Side-chain requirements of a nanobody against a Streptomyces glutaredoxin-like protein

The starting design was a nanobody modelled against a glutaredoxin-like protein from Streptomyces, which it engaged mainly through CDR2.

Target sequence: MQGTLTMYSTTWCGYCRRLKSQLDREGISYVEINIEEDPQSAAFVEKANNGNQTVPTVLVVPPNGGENIVMTNPSLAQVKQALAI

Starting nanobody: QVQLQESGGGLVQTGGSLRLSCKASGRTSSLLYMAWSRQAPGKQREFVASIFLILGVPYYSGSVKGRFTVSRDNAKETVYLQMNDLKPEDSAVYYCAAARLPISSDNLDDYEYWGRGTQVTVSS

Predicted complex (target, then binder):
Amino acid sequence: MQGTLTMYSTTWCGYCRRLKSQLDREGISYVEINIEEDPQSAAFVEKANNGNQTVPTVLVVPPNGGENIVMTNPSLAQVKQALAI
Amino acid sequence: QVQLQESGGGLVQTGGSLRLSCKASGRTSSLLYMAWSRQAPGKQREFVASIFLILGVPYYSGSVKGRFTVSRDNAKETVYLQMNDLKPEDSAVYYCAAARLPISSDNLDDYEYWGRGTQVTVSS
């Protein structure tokens, strides 16, 4: 099973834009969810970040059934490690 | 594959309560969402509530918010719908659904797996 990457973002987020650019350059696929448009996802991000809606927050479902990983403002290297690539 | 089994439906008077359960079996470890929908005779299926299984984050339709509570067990294999202050318009077949992918959680077309349903009847 291929690992999956979801990025929780906003349209104004500079760190989000930078991470997306890095992922695009490496050909790494992801789903982007704008938390301003999805109250459930905003609540998830808030709960994951001690009450703050900090973006980017990423969710990795790793290949081969490992535990799901939630990271706040990760580096590209951290994302690749979580995806096992 | 994932199989979903609802239980807990029945007949209840207006103002009463019921608790529905949905047990997921099979390859459940990658599920991200579980949800409840309902369909009354002659009406389209409608979203009731969902839970994002990572951290147990709920979301409710406006018609049930404040009266219904969705929750999950620690194993993320069973989801519950506690229905309080039931009204005749809550009468419907209630269906459990699940999805493995990031979705718009109130869009029923995005859900991959569906249960067979359990009947809830609220008498006046």

Residues are numbered sequentially along each chain, not by an antibody scheme. In CDR2, the binder's F52, I54, L55 and V57 gathered around F44 on a target helix. I54 also reached target L59 and N68, L55 lay against K47 and A48, and V57 met A43. The backbones of L55 and V57 hydrogen-bonded to target K47 and Q40, respectively. Q40 also formed hydrogen bonds with the binder's S50 (CDR2) and S105 (CDR3) and supported its Y59 (CDR2), while L32 in CDR1 rested on target L59.

All structures and outcomes here came from computational prediction, and none from an assay. Each mutant was built on the best design so far, termed the template, and compared with it.

1. Y59T with S105A was predicted to be strongly affinity-reducing. In the template, both binder residues had engaged target Q40, one by packing and one by hydrogen bonding. Threonine has less reach than tyrosine and alanine lacks a hydroxyl, which may explain why no reliable complex emerged.

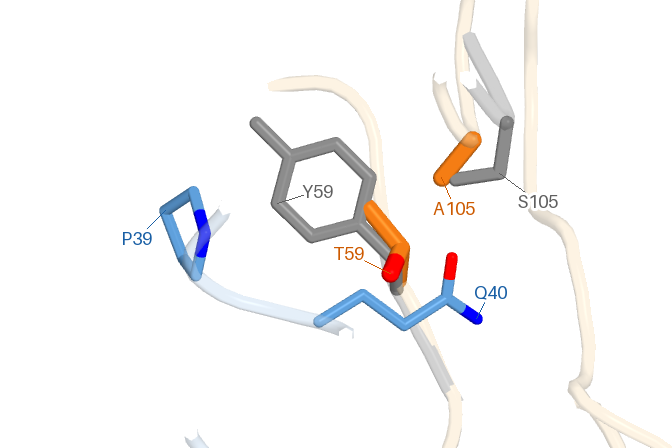
Y59T and S105A near target P39 and Q40, with old side chains in gray, new ones in orange and target residues in blue. In every panel, a dashed line is a polar contact in that particular model; the text goes by what most predictions agree on, which may be fewer bonds.

2. Per the model, I51T with P58S probably lowered affinity sharply. Both CDR2 residues had only grazed target Q40, so direct contacts did not explain the loss of a credible pose. The edits may have loosened the support for the loop.

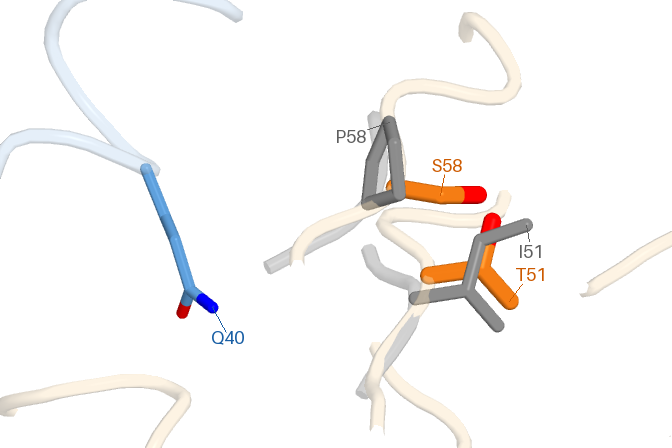
I51T and P58S beside target Q40.

3. Owing to I54L and Y59T, the modelled complex weakened greatly and had no dependable arrangement. I54 had fitted against target F44, L59 and N68, and leucine, although equally hydrophobic, branches differently. The shortening of binder Y59 beside target Q40, shared with mutant 1, could equally have been responsible.

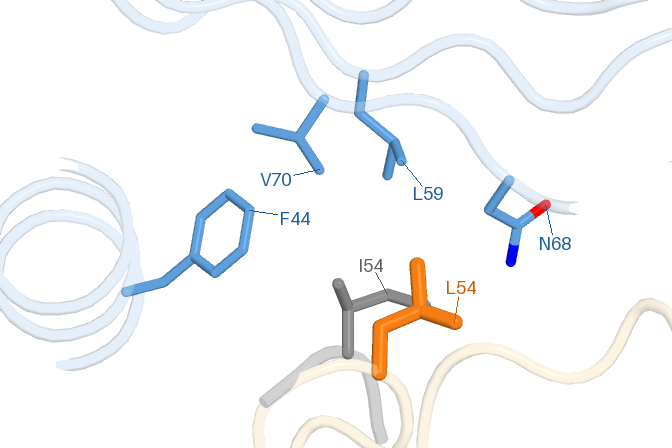
I54L with target F44, L59, N68 and V70.

4. Judged against the template, S30W with G56L conferred no appreciable change in predicted binding. In CDR1, tryptophan packed on target M1, which serine had only brushed, while position 56 in CDR2 stayed at the fringe of target K47. Binder F52 and Y59 added packing on target Q40 and P39, respectively. The extra contact brought no evident benefit, and the edits were not kept.

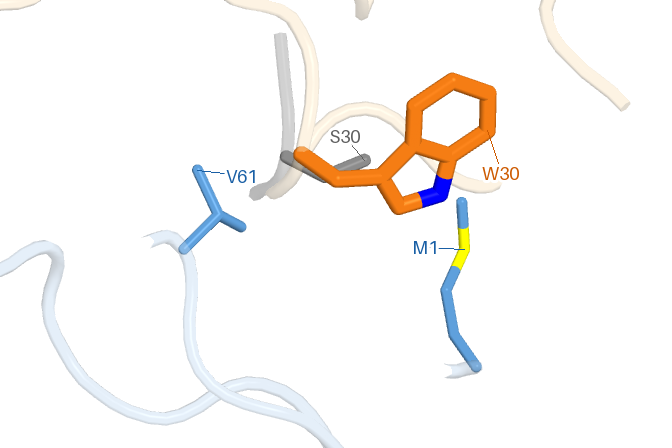
S30W with target M1 and V61.

5. Y33P with L55P was classed as severely affinity-reducing in the prediction, and the nanobody could not be placed with confidence. Y33 in CDR1 had lightly touched target Q40 and S41, whereas L55 had covered F44, K47 and A48 and bonded to K47 through its backbone. Proline restricts the backbone and lacks an amide hydrogen, so either loop may have been distorted.

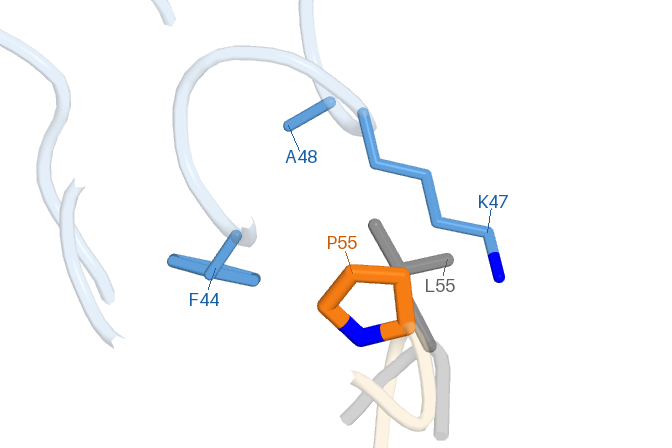
L55P with target F44, K47 and A48.

6. The model suggested that Y33F, S50G and S105R together cut affinity substantially, leaving the pose unresolved. S50 and S105 had both hydrogen-bonded to target Q40, with Y33 marginally in contact nearby. Glycine removed one bonding group and arginine replaced the other with a long, charged chain, plausibly unsettling the surroundings of Q40.

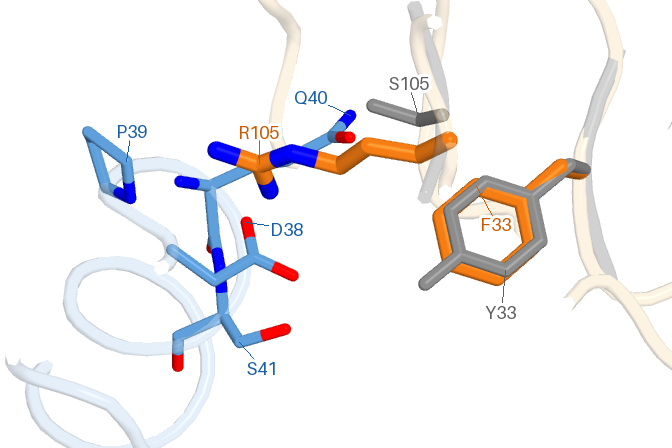
S105R and Y33F with target D38, P39, Q40 and S41.

7. With L32I, I54V and S105T, the computed complex became far weaker and lacked a trustworthy pose. L32 and I54 had shared target L59, and S105 had bonded to Q40. All three edits conserved the chemistry of their positions, and the earlier contacts offered no clear explanation.

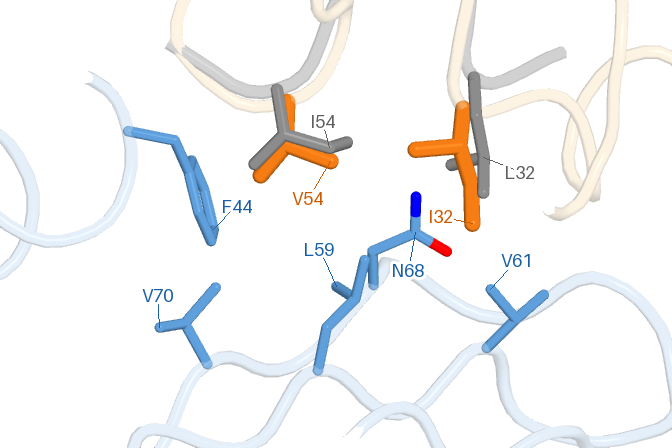
I54V and L32I with target F44, L59, V61, N68 and V70.

8. Relative to the template, Y33R, G56A, P102S and S105E conferred greatly diminished predicted binding, with no settled pose. Of the replaced residues, only S105 had made a firm contact, to target Q40, and P102 in CDR3 had made no steady one. Glutamate may have been repelled by target D38, although its effect could not be separated from the others.

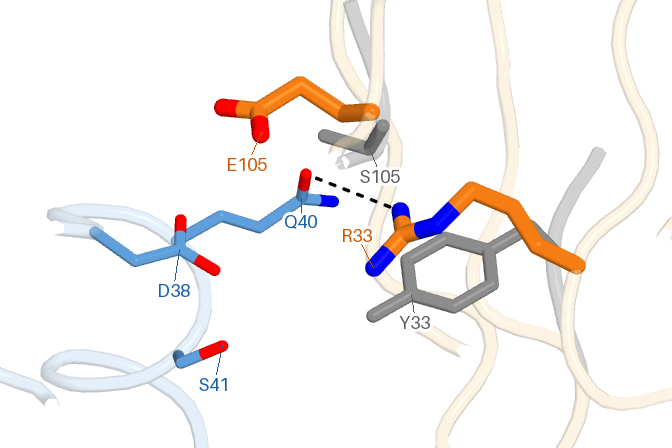
S105E and Y33R with target D38, Q40 and S41.

9. F52I, I103P, S104K and S105T were jointly predicted to be affinity-enhancing. I52 still packed on target F44, but CDR3 changed considerably. Positions 103 and 104 had lacked steady contacts; now the backbone of P103 bonded to target Q40, and K104 skimmed D38 and Q40. T105 bonded to target D38 through both backbone and side chain, bonded to the backbone of Q40, and packed on P39 and Q40. Binder L32, Y33 and I54 gained packing on target V61, Q40 and V70, respectively, while L55 and V57 lost their backbone bonds. Proline may have shaped the loop to present threonine's hydroxyl and methyl groups, although no edit was tested alone. This mutant became the template.

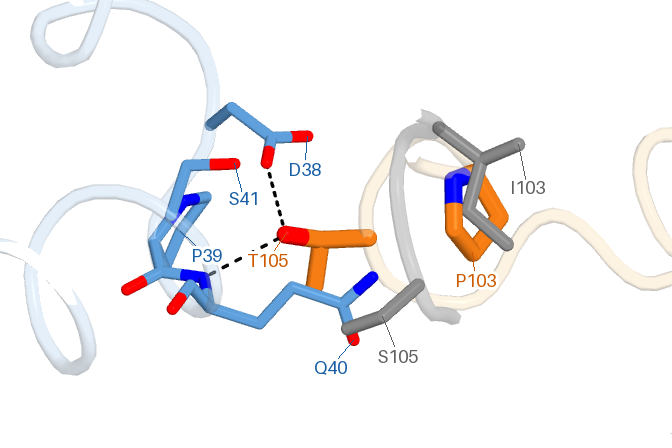
S105T and I103P with target D38, P39, Q40 and S41.

10. According to the model, R27W, V57L and Y59L probably reduced affinity by a wide margin, and no convincing complex formed. R27 in CDR1 had scarcely met target M1, but V57 had lain against A43, F44 and K47, and Y59 against P39 and Q40. A longer residue at 57 may have crowded the helix, while leucine at 59 offered no flat ring.

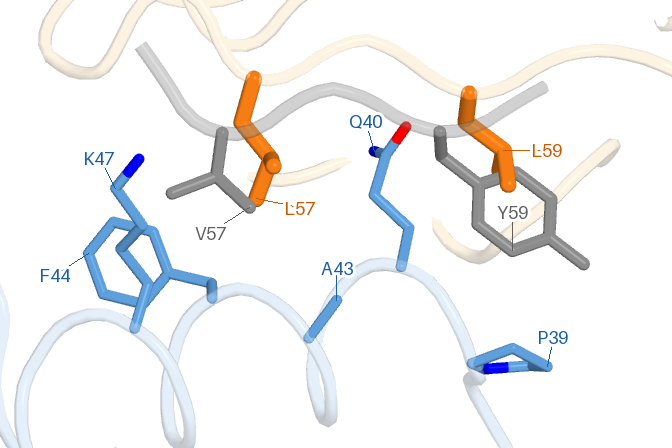
V57L and Y59L with target P39, Q40, A43, F44 and K47.

11. As a result of I52L, I54Y and T105A, the predicted complex weakened drastically and its geometry became uncertain. I52 and I54 had both packed on target F44, with I54 also meeting N68 and V70, where tyrosine may have been too bulky. Alanine could not reproduce the side-chain bonding of T105 near target D38 and Q40.

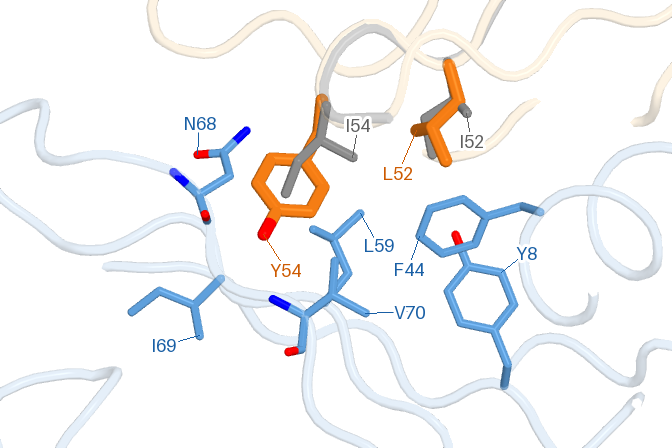
I54Y and I52L with target Y8, F44, L59, N68, I69 and V70.

12. Against the template, S29A, L55V, L101F and P102Y gave much poorer computed binding and no reliable pose. S29 in CDR1 had just touched target G65, and L101 in CDR3 had no steady partner. By contrast, L55 had spanned target F44, K47 and A48, and P102 had come to rest on the strand residues T6 and I33. Valine may have been too short for the first site, or tyrosine too large for the second.

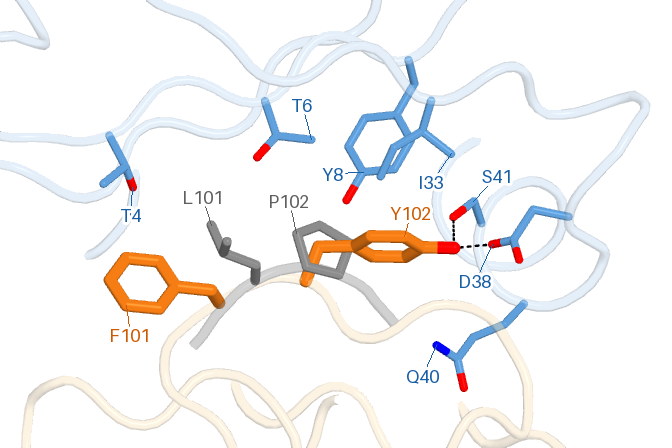
P102Y and L101F with target T4, T6, Y8, I33, D38, Q40 and S41.

13. L32I with T105P was predicted to enhance affinity. I32 retained leucine's packing on target L59 and V61, whereas P105 gave up threonine's hydrogen bonds and only grazed D38. In CDR2, L55 and V57 regained their backbone bonds to target K47 and Q40, and I52 added packing on Q40. Binder Y33, V57 and Y59 lost packing on target Q40, K47 and P39, respectively. Better seating of CDR2 may have outweighed these losses, and the bonds at 105 were evidently dispensable here. Both edits were carried forward.

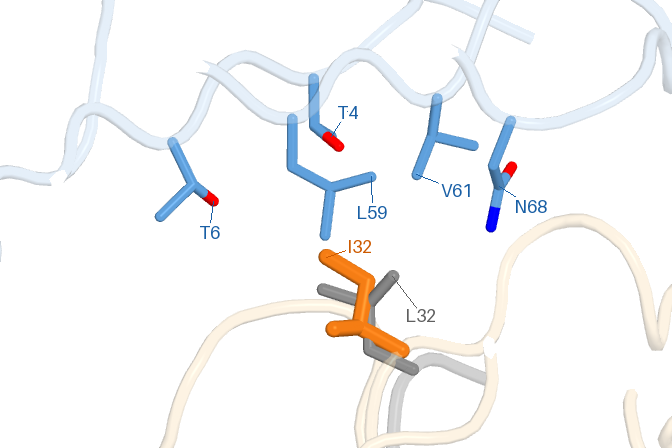
L32I with target T4, T6, L59, V61 and N68.

14. Per the model, S50T, I52H, L55V and P105D probably lowered affinity steeply, leaving no credible arrangement. S50 had bonded to target Q40, I52 had packed on Q40 and F44, and L55 had covered F44, K47 and A48. Polar histidine and shorter valine may have degraded the hydrophobic cover of F44. Aspartate also put a negative charge where P105 had approached target D38.

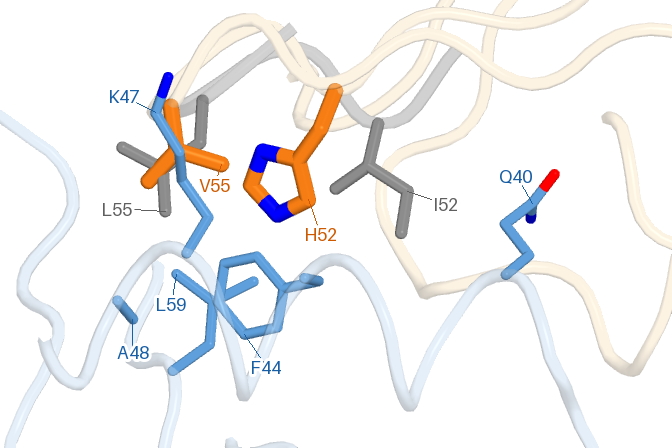
L55V and I52H with target Q40, F44, K47, A48 and L59.

15. Owing to R27F, I32T, V57I and Y59R, the modelled complex weakened markedly and could not be confidently positioned. R27 had been peripheral, near target M1. Threonine added polarity where I32 had met target L59 and V61, isoleucine added bulk where V57 had met A43 and F44, and arginine replaced the ring lying on Q40. Any of these could have contributed.

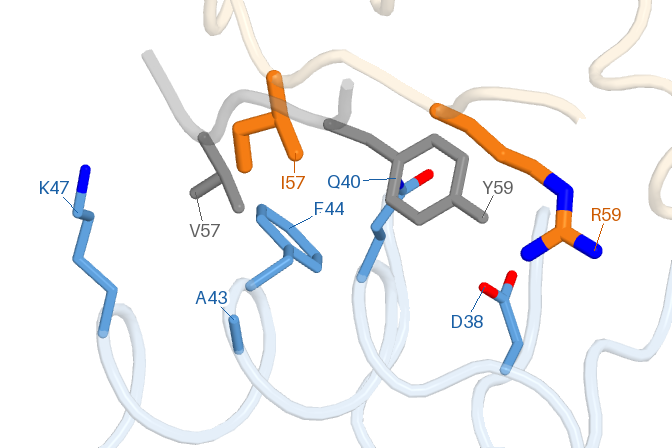
V57I and Y59R with target D38, Q40, A43, F44 and K47.

16. Judged against the template, I54V, G56D and P105T conferred improved predicted binding. V54 kept target F44, L59 and N68 but no longer packed on V70. D56, like glycine, only brushed target K47, so any charge attraction remained conjectural, while binder V57 regained packing on that lysine. T105 restored the bonds to target D38 and Q40 and the packing on P39 and Q40. These now coexisted with the CDR2 backbone bonds, which may account for the gain. The mutant became the template. It contained all three edits of mutant 7, whose effect therefore appeared to depend on the surrounding sequence.

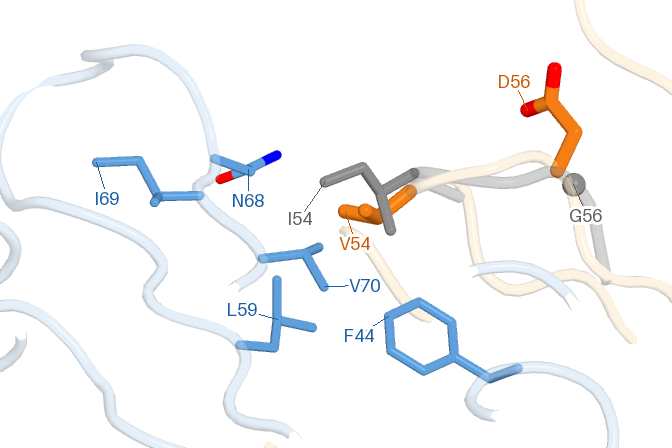
I54V and G56D with target F44, L59, N68, I69 and V70.

17. I32D, S50W, L55Q and P102Q were predicted to be heavily affinity-reducing, and yielded no dependable pose. Charged or polar groups replaced three nonpolar contacts: I32 on target L59 and V61, L55 on F44, K47 and A48, and P102 on T6, V31 and I33. Burying such groups is usually costly, and tryptophan could hardly have reproduced the bond from S50 to target Q40.

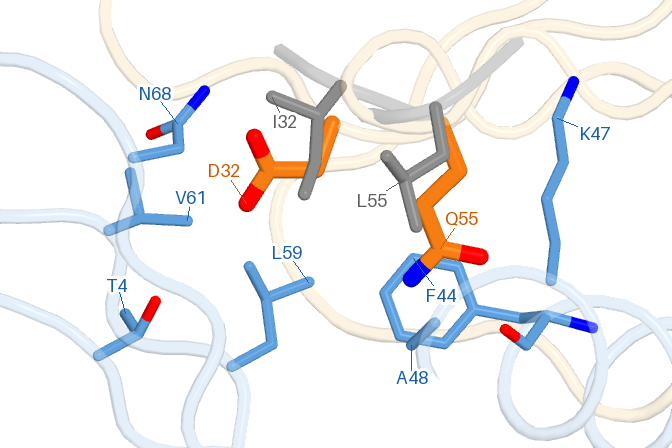
L55Q and I32D with target T4, F44, K47, A48, L59, V61 and N68.

18. The model indicated that I52N, V57N, K104E and T105R probably caused a large loss of affinity, with the pose left undetermined. Asparagines replaced two hydrophobic residues that had packed on target F44. Glutamate reversed the charge at 104, close to target D38, and arginine was probably too long to mimic the bonding of T105 to D38 and Q40.

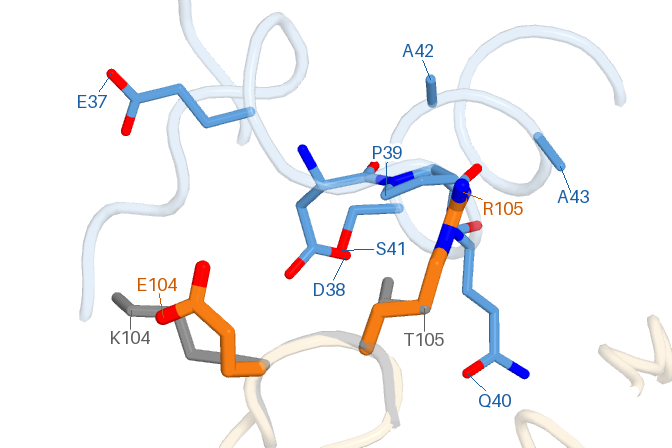
T105R and K104E with target D38, P39, Q40 and neighbouring residues.

The best design overall was mutant 16, which had a confidently modelled interface and far better predicted binding than the start. It differed from the start by L32I, F52I, I54V, G56D, I103P, S104K and S105T.

Final nanobody: QVQLQESGGGLVQTGGSLRLSCKASGRTSSLIYMAWSRQAPGKQREFVASIILVLDVPYYSGSVKGRFTVSRDNAKETVYLQMNDLKPEDSAVYYCAAARLPPKTDNLDDYEYWGRGTQVTVSS

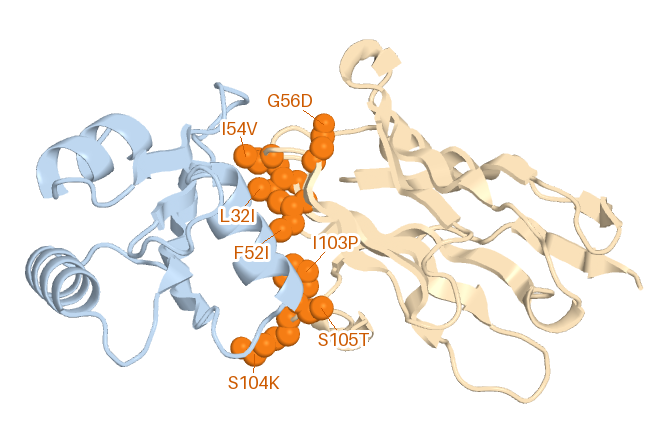
The whole final complex, with the target in pale blue, the binder in pale orange and side chains that differ from the start as orange spheres.

Taken together, the predictions favored compact aliphatic side chains around target F44, supplied by binder I52, V54, L55 and V57, with the backbones of L55 and V57 bonded to target K47 and Q40. On the target's strands they favored nonpolar packing, with binder I32 on L59 and V61, P102 on T6, V31 and I33, and L101 on T4, while binder R100 lay against target M1. The target segment from D38 to Q40 was best served by small hydroxyl residues at binder positions 50 and 105, tyrosine at 59 and a backbone contact from P103, although proline at 105 was also accommodated.

The predictions disfavored mutants with polar residues at binder positions 32, 52, 55 or 57, larger residues at 54, 57 or 102, alanine or a charge at 105, or any tested replacement of S50, L55 or Y59. Added hydrophobic bulk at the peripheral positions 30 and 56 brought no computed advantage. Because every mutant combined several edits, these preferences remained inferences about groups of changes.